The starting design is a helical minibinder of 91 residues, modelled with its second, third and fourth helices against a mostly helical surface of a MarR family transcriptional regulator from Anaerostipes. Every structure and effect on binding described here is a computed estimate, not a measurement.

Target: MYEDDGIYHLLLKINHKNFAIGFAYLKEAGLHPGQMPLITSLYKKEGVTQKEIADKLGIKPSTINVMIRRLEKKEFVIRKQDPEDQRRSLVYLTVHGRQIYEKISGAAVDIKDQVMNTFTEDEKEELFRLLTKFYEGLEKLVDLEMGTCKCKE

Starting design: SKEAEKLIKEFRAASEALKKAVEKGDEKEMLKVLKKLYKILEKIDDNEEAIEALEEDFEELAELTLFIPAQKNPSVLGMAQAVAYKAFLLV

Co-folded model of the target and the binder:
Amino acid sequence: MYEDDGIYHLLLKINHKNFAIGFAYLKEAGLHPGQMPLITSLYKKEGVTQKEIADKLGIKPSTINVMIRRLEKKEFVIRKQDPEDQRRSLVYLTVHGRQIYEKISGAAVDIKDQVMNTFTEDEKEELFRLLTKFYEGLEKLVDLEMGTCKCKE
Amino acid sequence: SKEAEKLIKEFRAASEALKKAVEKGDEKEMLKVLKKLYKILEKIDDNEEAIEALEEDFEELAELTLFIPAQKNPSVLGMAQAVAYKAFLLV
């Protein structure tokens, strides 16, 4: 039972290392790790409102407003008025923002390969299976918590 | 505004306290100050004026928390990561 706490602590350490590596690499591109979920989201589907981004990422309106203004100032994103609803502003990646994201994504793949090359194929498959099992266990706890909130109290 | 000025002042005082706790290696104080910083950041998160004023301060805080050595206390490590993530969202 208590070996689970050791695994949890190791996951925290892994996350800390990944964050520190990402910080060092992204800083030279004028980005920070906290901005990457927004840029990744736009790379997959641009032409969305600030509210849609904020809701998807769980970020407050004041925070997304400032973040988008800063990214716009650095020419990573632009805003255009929705041609079908002029009250809406849609957010897009610039050519520069898209090129930087693709460069960073390629470098991240290279770094991951250096780590994963120390694993056999069987080890990779087992690691993926075990991490997926852990993730699914956490996901079920989130669902129970939401159901509990709806049931009164 | 007065609310933004209050938040800026509270943030800067807590950031200085964290810096001193890190220099001393005082994990109990680190955890205490990190919890305080997280609460302050939640209030700042609602205040656009404070967010804009503290851009460099958030970057400095995030860097400080990234370089806190890995600790045998998972609570310190977990709280430091939470603070760093929130600070980086505000950069």
């Amino acid at each position: 039972m208590y070996e689970d706490d050791g695994i949890y602590h190791l996951l925290l350490k892994i996350n800390h290392k990944n964050f520190a590596i990402g910080f060092a690499y992204l800083k030279e591109a004028g980005l920070h790790p906290g901005q990457m979920p927004l840029i990744t989201s736009l790379y997959k589907k641009e032409g969305v409102t600030q509210k849609e981004i904020a809701d998807k990422l769980g970020i407050k309106p004041s925070t997304i407003n400032v973040m988008i203004r800063r990214l716009e100032k650095k020419e990573f994103v632009i805003r255009k008025q929705d041609p079908e609803d002029q009250r809406r502003s849609l957010v897009y990646l610039t050519v520069h923002g898209r090129q930087i994201y693709e460069k960073i994504s390629g470098a991240a793949v290279d770094i991951k390969d250096q780590v994963m090359n120390t694993f056999t194929e069987d080890e990779k498959e087992e690691l993926f299976r075990l991490l997926t099992k852990f993730y699914e266990g956490l996901e079920k706890l989130v669902d129970l918590e939401m159901g509990t909130c709806k049931c009164k109290e | 505004s007065k609310e933004a000025e209050k938040l800026i002042k509270e943030f800067r005082a807590a950031s200085e306290a964290l810096k001193k706790a890190v220099e001393k290696g005082d994990e109990k104080e680190m955890l205490k100050v990190l919890k305080k910083l997280y609460k302050i950041l939640e209030k700042i998160d609602d205040n656009e004026e404070a967010i804009e004023a503290l851009e460099e301060d958030f970057e400095e805080l995030a860097e400080l928390t990234l370089f806190i050595p890995a600790q045998k206390n998972p609570s310190v490590l977990g709280m430091a990561q939470a603070v760093a993530y929130k600070a980086f969202l505000l950069v």

Binder helix 2 meets target K60, S62 and T63. Helix 3 runs from target V66, R69 and R70 across to F19, F23 and K27, while helix 4 stretches from target H9 to G34 and R70.

What does L66D do in helix 3, where the binder's leucine rests against target F19, A20 and F23 and makes a backbone hydrogen bond to H16?

Result: The edit is predicted to destabilize the complex and is dropped. The binder can no longer be placed reliably, probably because a charged aspartate is costly to bury against this hydrophobic patch.

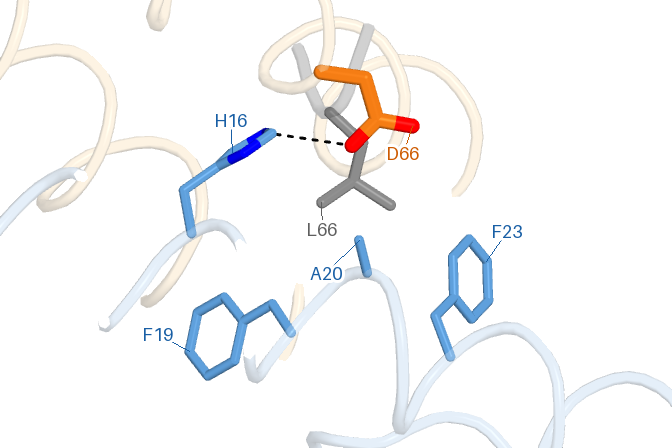
L66D, with the old side chain in gray, the new one in orange and target H16, F19, A20 and F23 in blue. Dashes in these pictures mark polar contacts in a single prediction; the text follows the consensus of the predictions, so the two can differ.

How does I51D fare, replacing a helix 3 isoleucine that touches target S62 and V66 and has a backbone hydrogen bond to R70?

Result: Predicted affinity is about the same, and the template, the best design so far, stays. Aspartate loses S62 but adds a salt bridge to target R70, which may offset the lost packing.

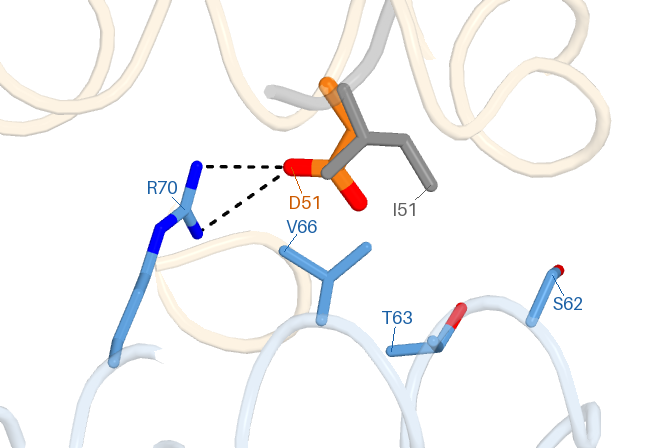
I51D beside target S62, T63, V66 and R70.

What about D45G with L66P? Binder D45, in helix 2, touches target K60 and hydrogen-bonds with S62 and T63, while L66 covers the patch around target F19.

Result: The pair comes out far behind in the prediction and is discarded. No dependable binding arrangement emerges. Proline and glycine can both disrupt helices, but their separate shares are unknown.

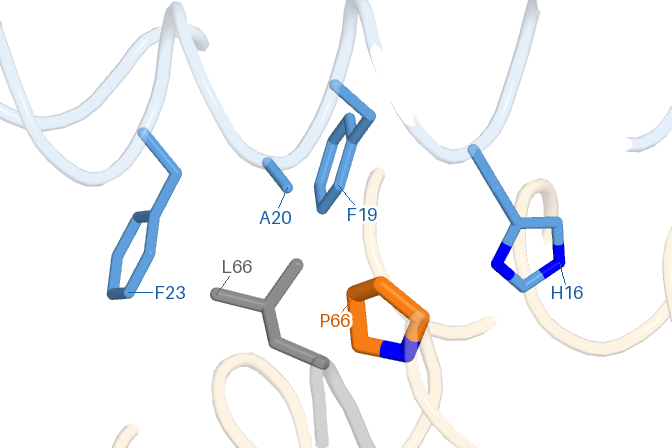
L66P beside target H16, F19, A20 and F23.

What follows from E59S, which shortens a helix 3 glutamate lying against target H32?

Result: The prediction is essentially level, and the template stands. Serine only grazes target F23 and H32, suggesting that the glutamate contributes little here.

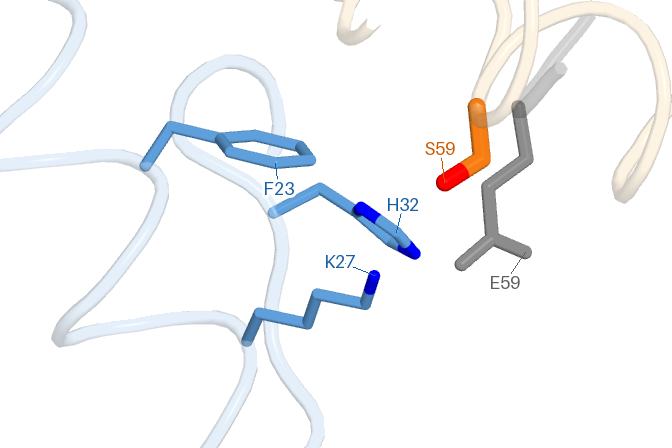
E59S with target F23, K27 and H32.

What happens with F88S in helix 4, where the binder's ring contacts target F19, F23, H32 and P33?

Result: Predicted affinity increases, and this variant becomes the template. Serine hydrogen-bonds to the backbone of target G34. Binder A62, Q81 and A84 gain packing against target F23, N15 and F19, respectively, so the bulky ring may have been holding its neighbours away.

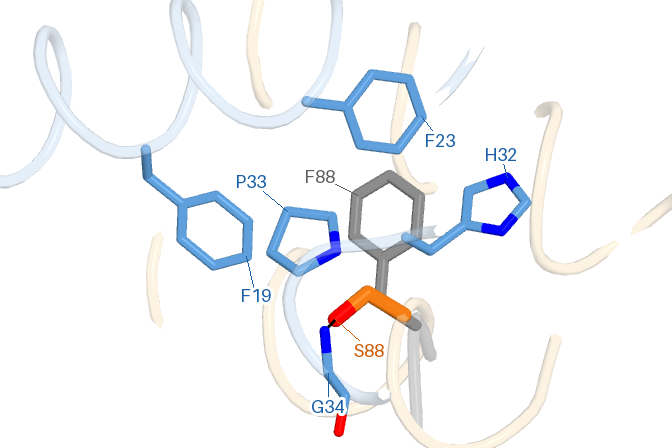
F88S among target F19, F23, H32, P33 and G34.

How does I51M compare, placing a longer, flexible side chain where isoleucine meets target S62 and V66?

Result: It roughly ties with the template in the prediction and is not kept. Methionine preserves the contacts and also reaches target T63, apparently to little benefit.

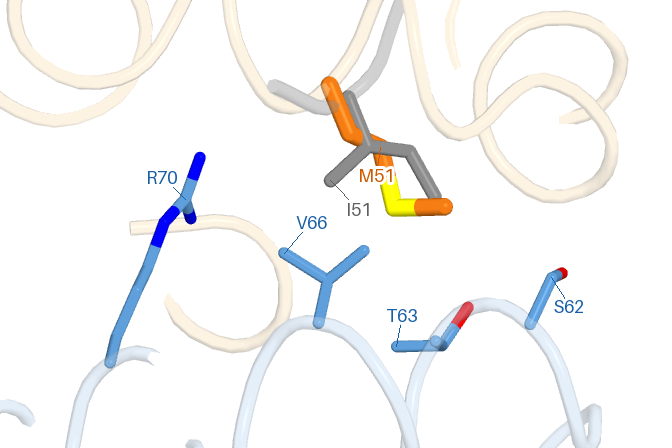
I51M beside target S62, T63, V66 and R70.

What is the effect of L77G, removing a helix 4 side chain nestled against target L12, K13 and H16?

Result: Predicted affinity decreases, so leucine stays. Glycine makes no lasting contact, and binder Q81 loses its hydrogen bond to target N15. Lost hydrophobic packing is the likely cause, perhaps with a looser helix.

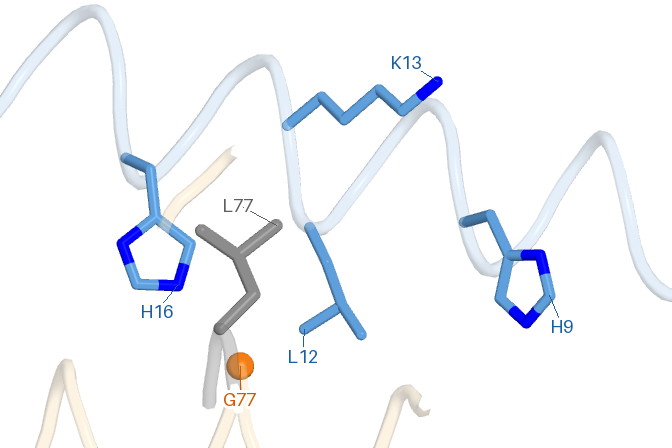
L77G with target H9, L12, K13 and H16.

What does P74S do early in helix 4, where the proline leans on target H9?

Result: The complex is predicted to be about as stable, and the template is unchanged. Serine hydrogen-bonds to the same histidine, seemingly an even trade for the packing.

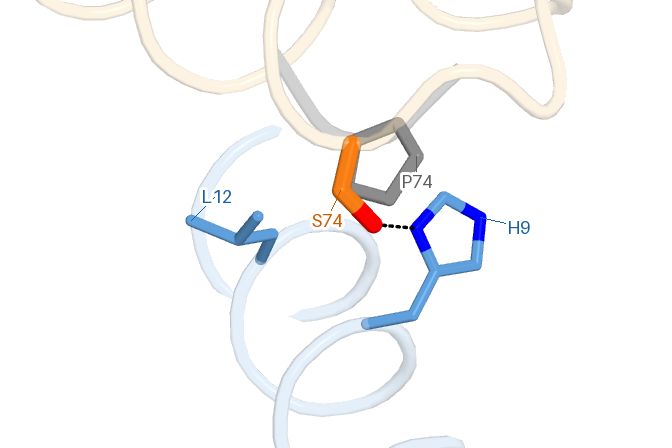
P74S near target H9 and L12.

And L90D, at the end of helix 4, where leucine touches target T63 and makes a backbone hydrogen bond to R70?

Result: Predicted affinity hardly moves, and the edit is left out. The T63 contact goes and helix 2 rearranges its hydrogen bonds. The bond to target R70 survives, plausibly because it needs no particular side chain.

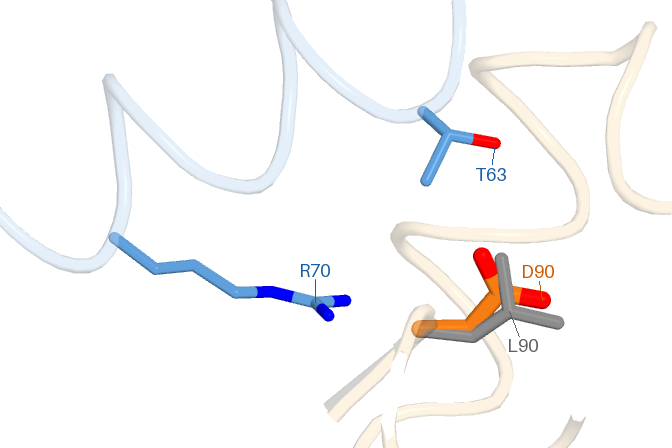
L90D with target T63 and R70.

How do E63Q and L77W fare together? Binder E63, in helix 3, touches target F23 and forms a salt bridge with K27, while L77 sits against target L12, K13 and H16.

Result: They are predicted to destabilize the complex, and neither is kept. The binder shifts, with Q63 meeting target F19 and W77 reaching target Y8, L11, F134 and L138. Binder A62 loses target F23, and L66 loses target A20. Tryptophan may be too large for the leucine's site, although the missing salt bridge could also matter.

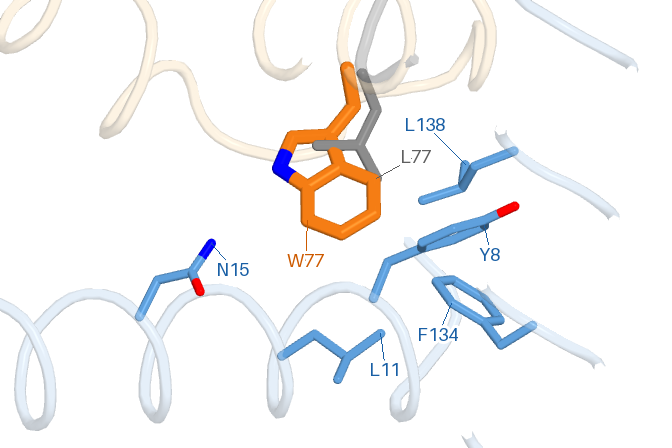
L77W, with the old binder laid onto the new pose, near target Y8, L11, N15, F134 and L138.

What comes of P74I, putting a branched hydrophobic residue in place of the proline on target H9?

Result: The prediction shows no clear change, so proline remains. Isoleucine touches both target H9 and L12, and binder Y85 gains target G34, but the added contacts bring no evident advantage.

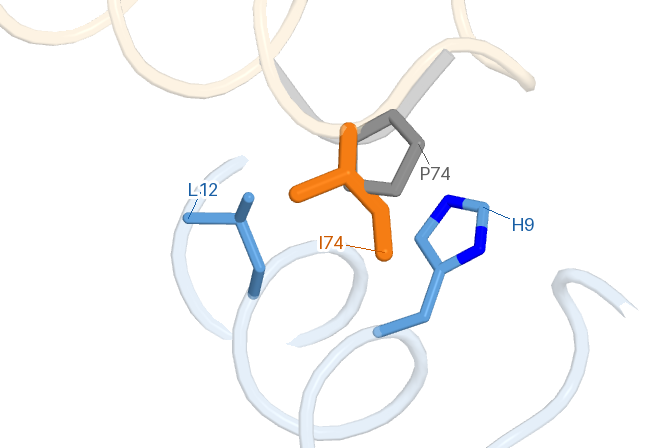
P74I near target H9 and L12.

What about L77Q with Q81K, both in helix 4? The leucine contacts target L12, K13 and H16, and the glutamine lies against target N15 and hydrogen-bonds to it.

Result: Predicted affinity decreases sharply, and the template stays. Binder Q77 only brushes target L12 and H16, K81 scarcely reaches target N15, and contacts with target H9 and H32 are lost elsewhere. This end of the helix probably loosens, though the trial cannot divide the blame.

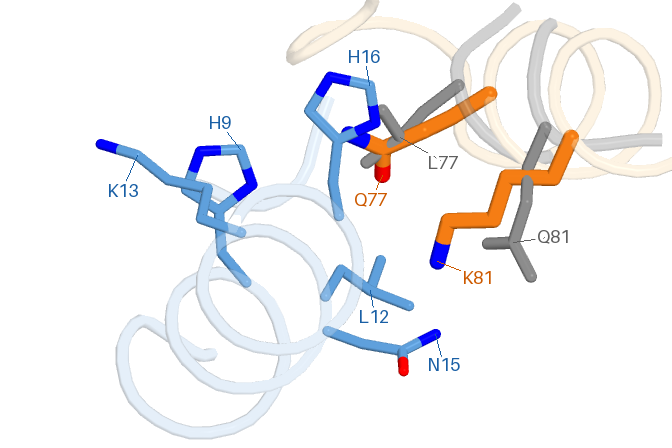
L77Q and Q81K with target H9, L12, K13, N15 and H16.

What do A62V and A70P do together? Binder A62, in helix 3, touches target F23, while A70, in the following loop, has no consistent contact.

Result: The pair comes out ahead in the prediction, and both edits enter the template. Valine stays against target F23, and proline lightly touches target H9 and K13. Fuller packing or a stiffer loop could explain the gain, but neither edit is tested alone.

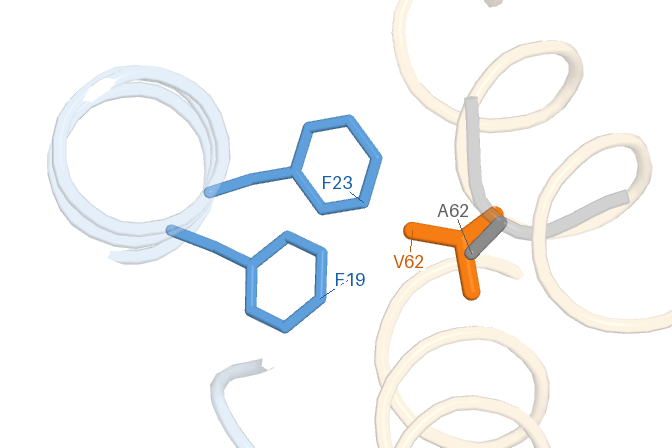
A62V beside target F19 and F23.

How does L77Q fare alone, exchanging the leucine against target L12, K13 and H16 for a polar side chain?

Result: It falls behind in the prediction and is dropped. Glutamine makes only glancing contact with target L12 and H16, suggesting that the site needs a nonpolar surface as well as a suitable size.

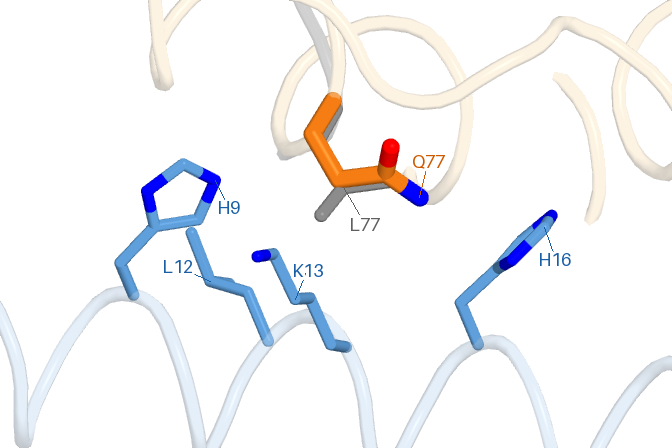
L77Q with target H9, L12, K13 and H16.

What happens when I51N accompanies Q81R? Binder I51 touches target S62 and V66, while Q81 now rests against target N15 and H16 and hydrogen-bonds to the backbone of L12.

Result: The combination is predicted to destabilize the complex and is set aside. Asparagine loses target S62 but adds a hydrogen bond to R70. Arginine leaves the glutamine's partners for target F19. Since position 51 tolerates other edits, Q81R is the likelier cause, though it is not isolated.

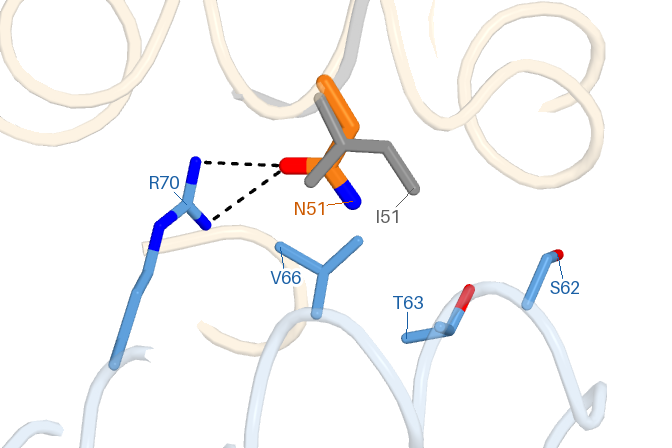
I51N beside target S62, T63, V66 and R70.

What does the charge reversal D46K do in helix 2, where aspartate has a salt bridge to target K60 and a backbone hydrogen bond to S62?

Result: Predicted affinity holds roughly steady, and the template keeps aspartate. Lysine still touches target K60, and binder D45 takes over the bond to S62. The salt bridge seems dispensable, perhaps because water competes for it.

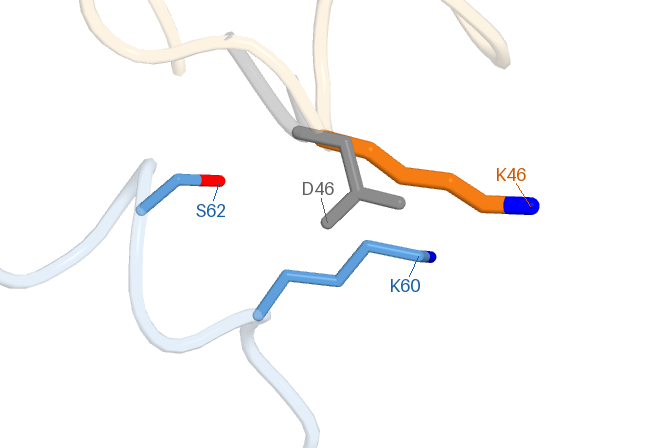
D46K with target K60 and S62.

What does Q71D do in the loop before helix 4, where glutamine only skims target H9 and K13?

Result: The edit is predicted to stabilize the complex and joins the template. Aspartate forms a salt bridge with target K13, which likely outweighs the loss of binder L66's backbone hydrogen bond to target H16.

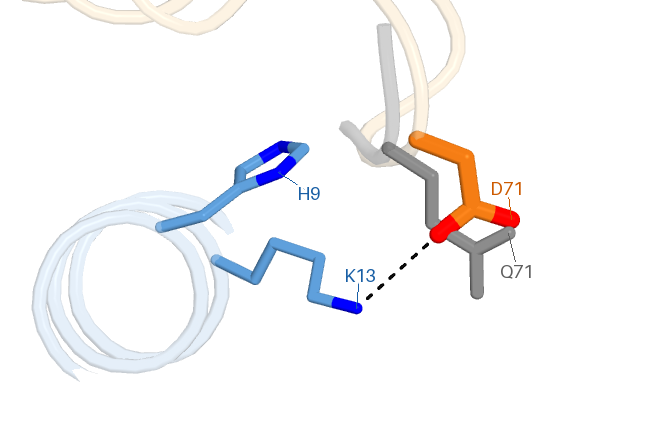
Q71D near target H9 and K13.

The best design in the series carries A62V, A70P, Q71D and F88S. It comes out far ahead of the start in the prediction, with a confidently modelled interface.

Final design: SKEAEKLIKEFRAASEALKKAVEKGDEKEMLKVLKKLYKILEKIDDNEEAIEALEEDFEELVELTLFIPPDKNPSVLGMAQAVAYKASLLV

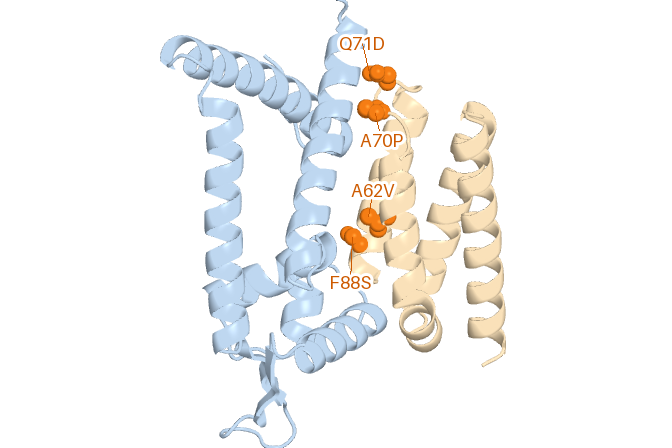
The whole final complex, with the target in pale blue, the binder in pale orange and the side chains that differ from the start as orange spheres.

Against this target, the predictions favor two leucine anchors: binder L66 on target F19, A20 and F23, and binder L77 on target L12, K13 and H16. Glutamine at 81 also appears to suit its place beside target N15, although its replacements come only in paired edits. Around these, the favored binder has a small hydrogen-bonding serine at 88 for the backbone of target G34, an aspartate at 71 facing target K13, and valine at 62 together with proline at 70.

Acidic binder residues face target K27, K60, R69 and R70, but not every salt bridge counts equally, and the single edits tried at binder positions 46, 51, 59, 74 and 90 leave predicted affinity about unchanged. The predictions argue against aspartate at 66, glycine or glutamine at 77, and a bulky phenylalanine at 88. With less certainty, because the edits come in pairs, they also disfavor proline at 66, tryptophan at 77 and long positive side chains at 81.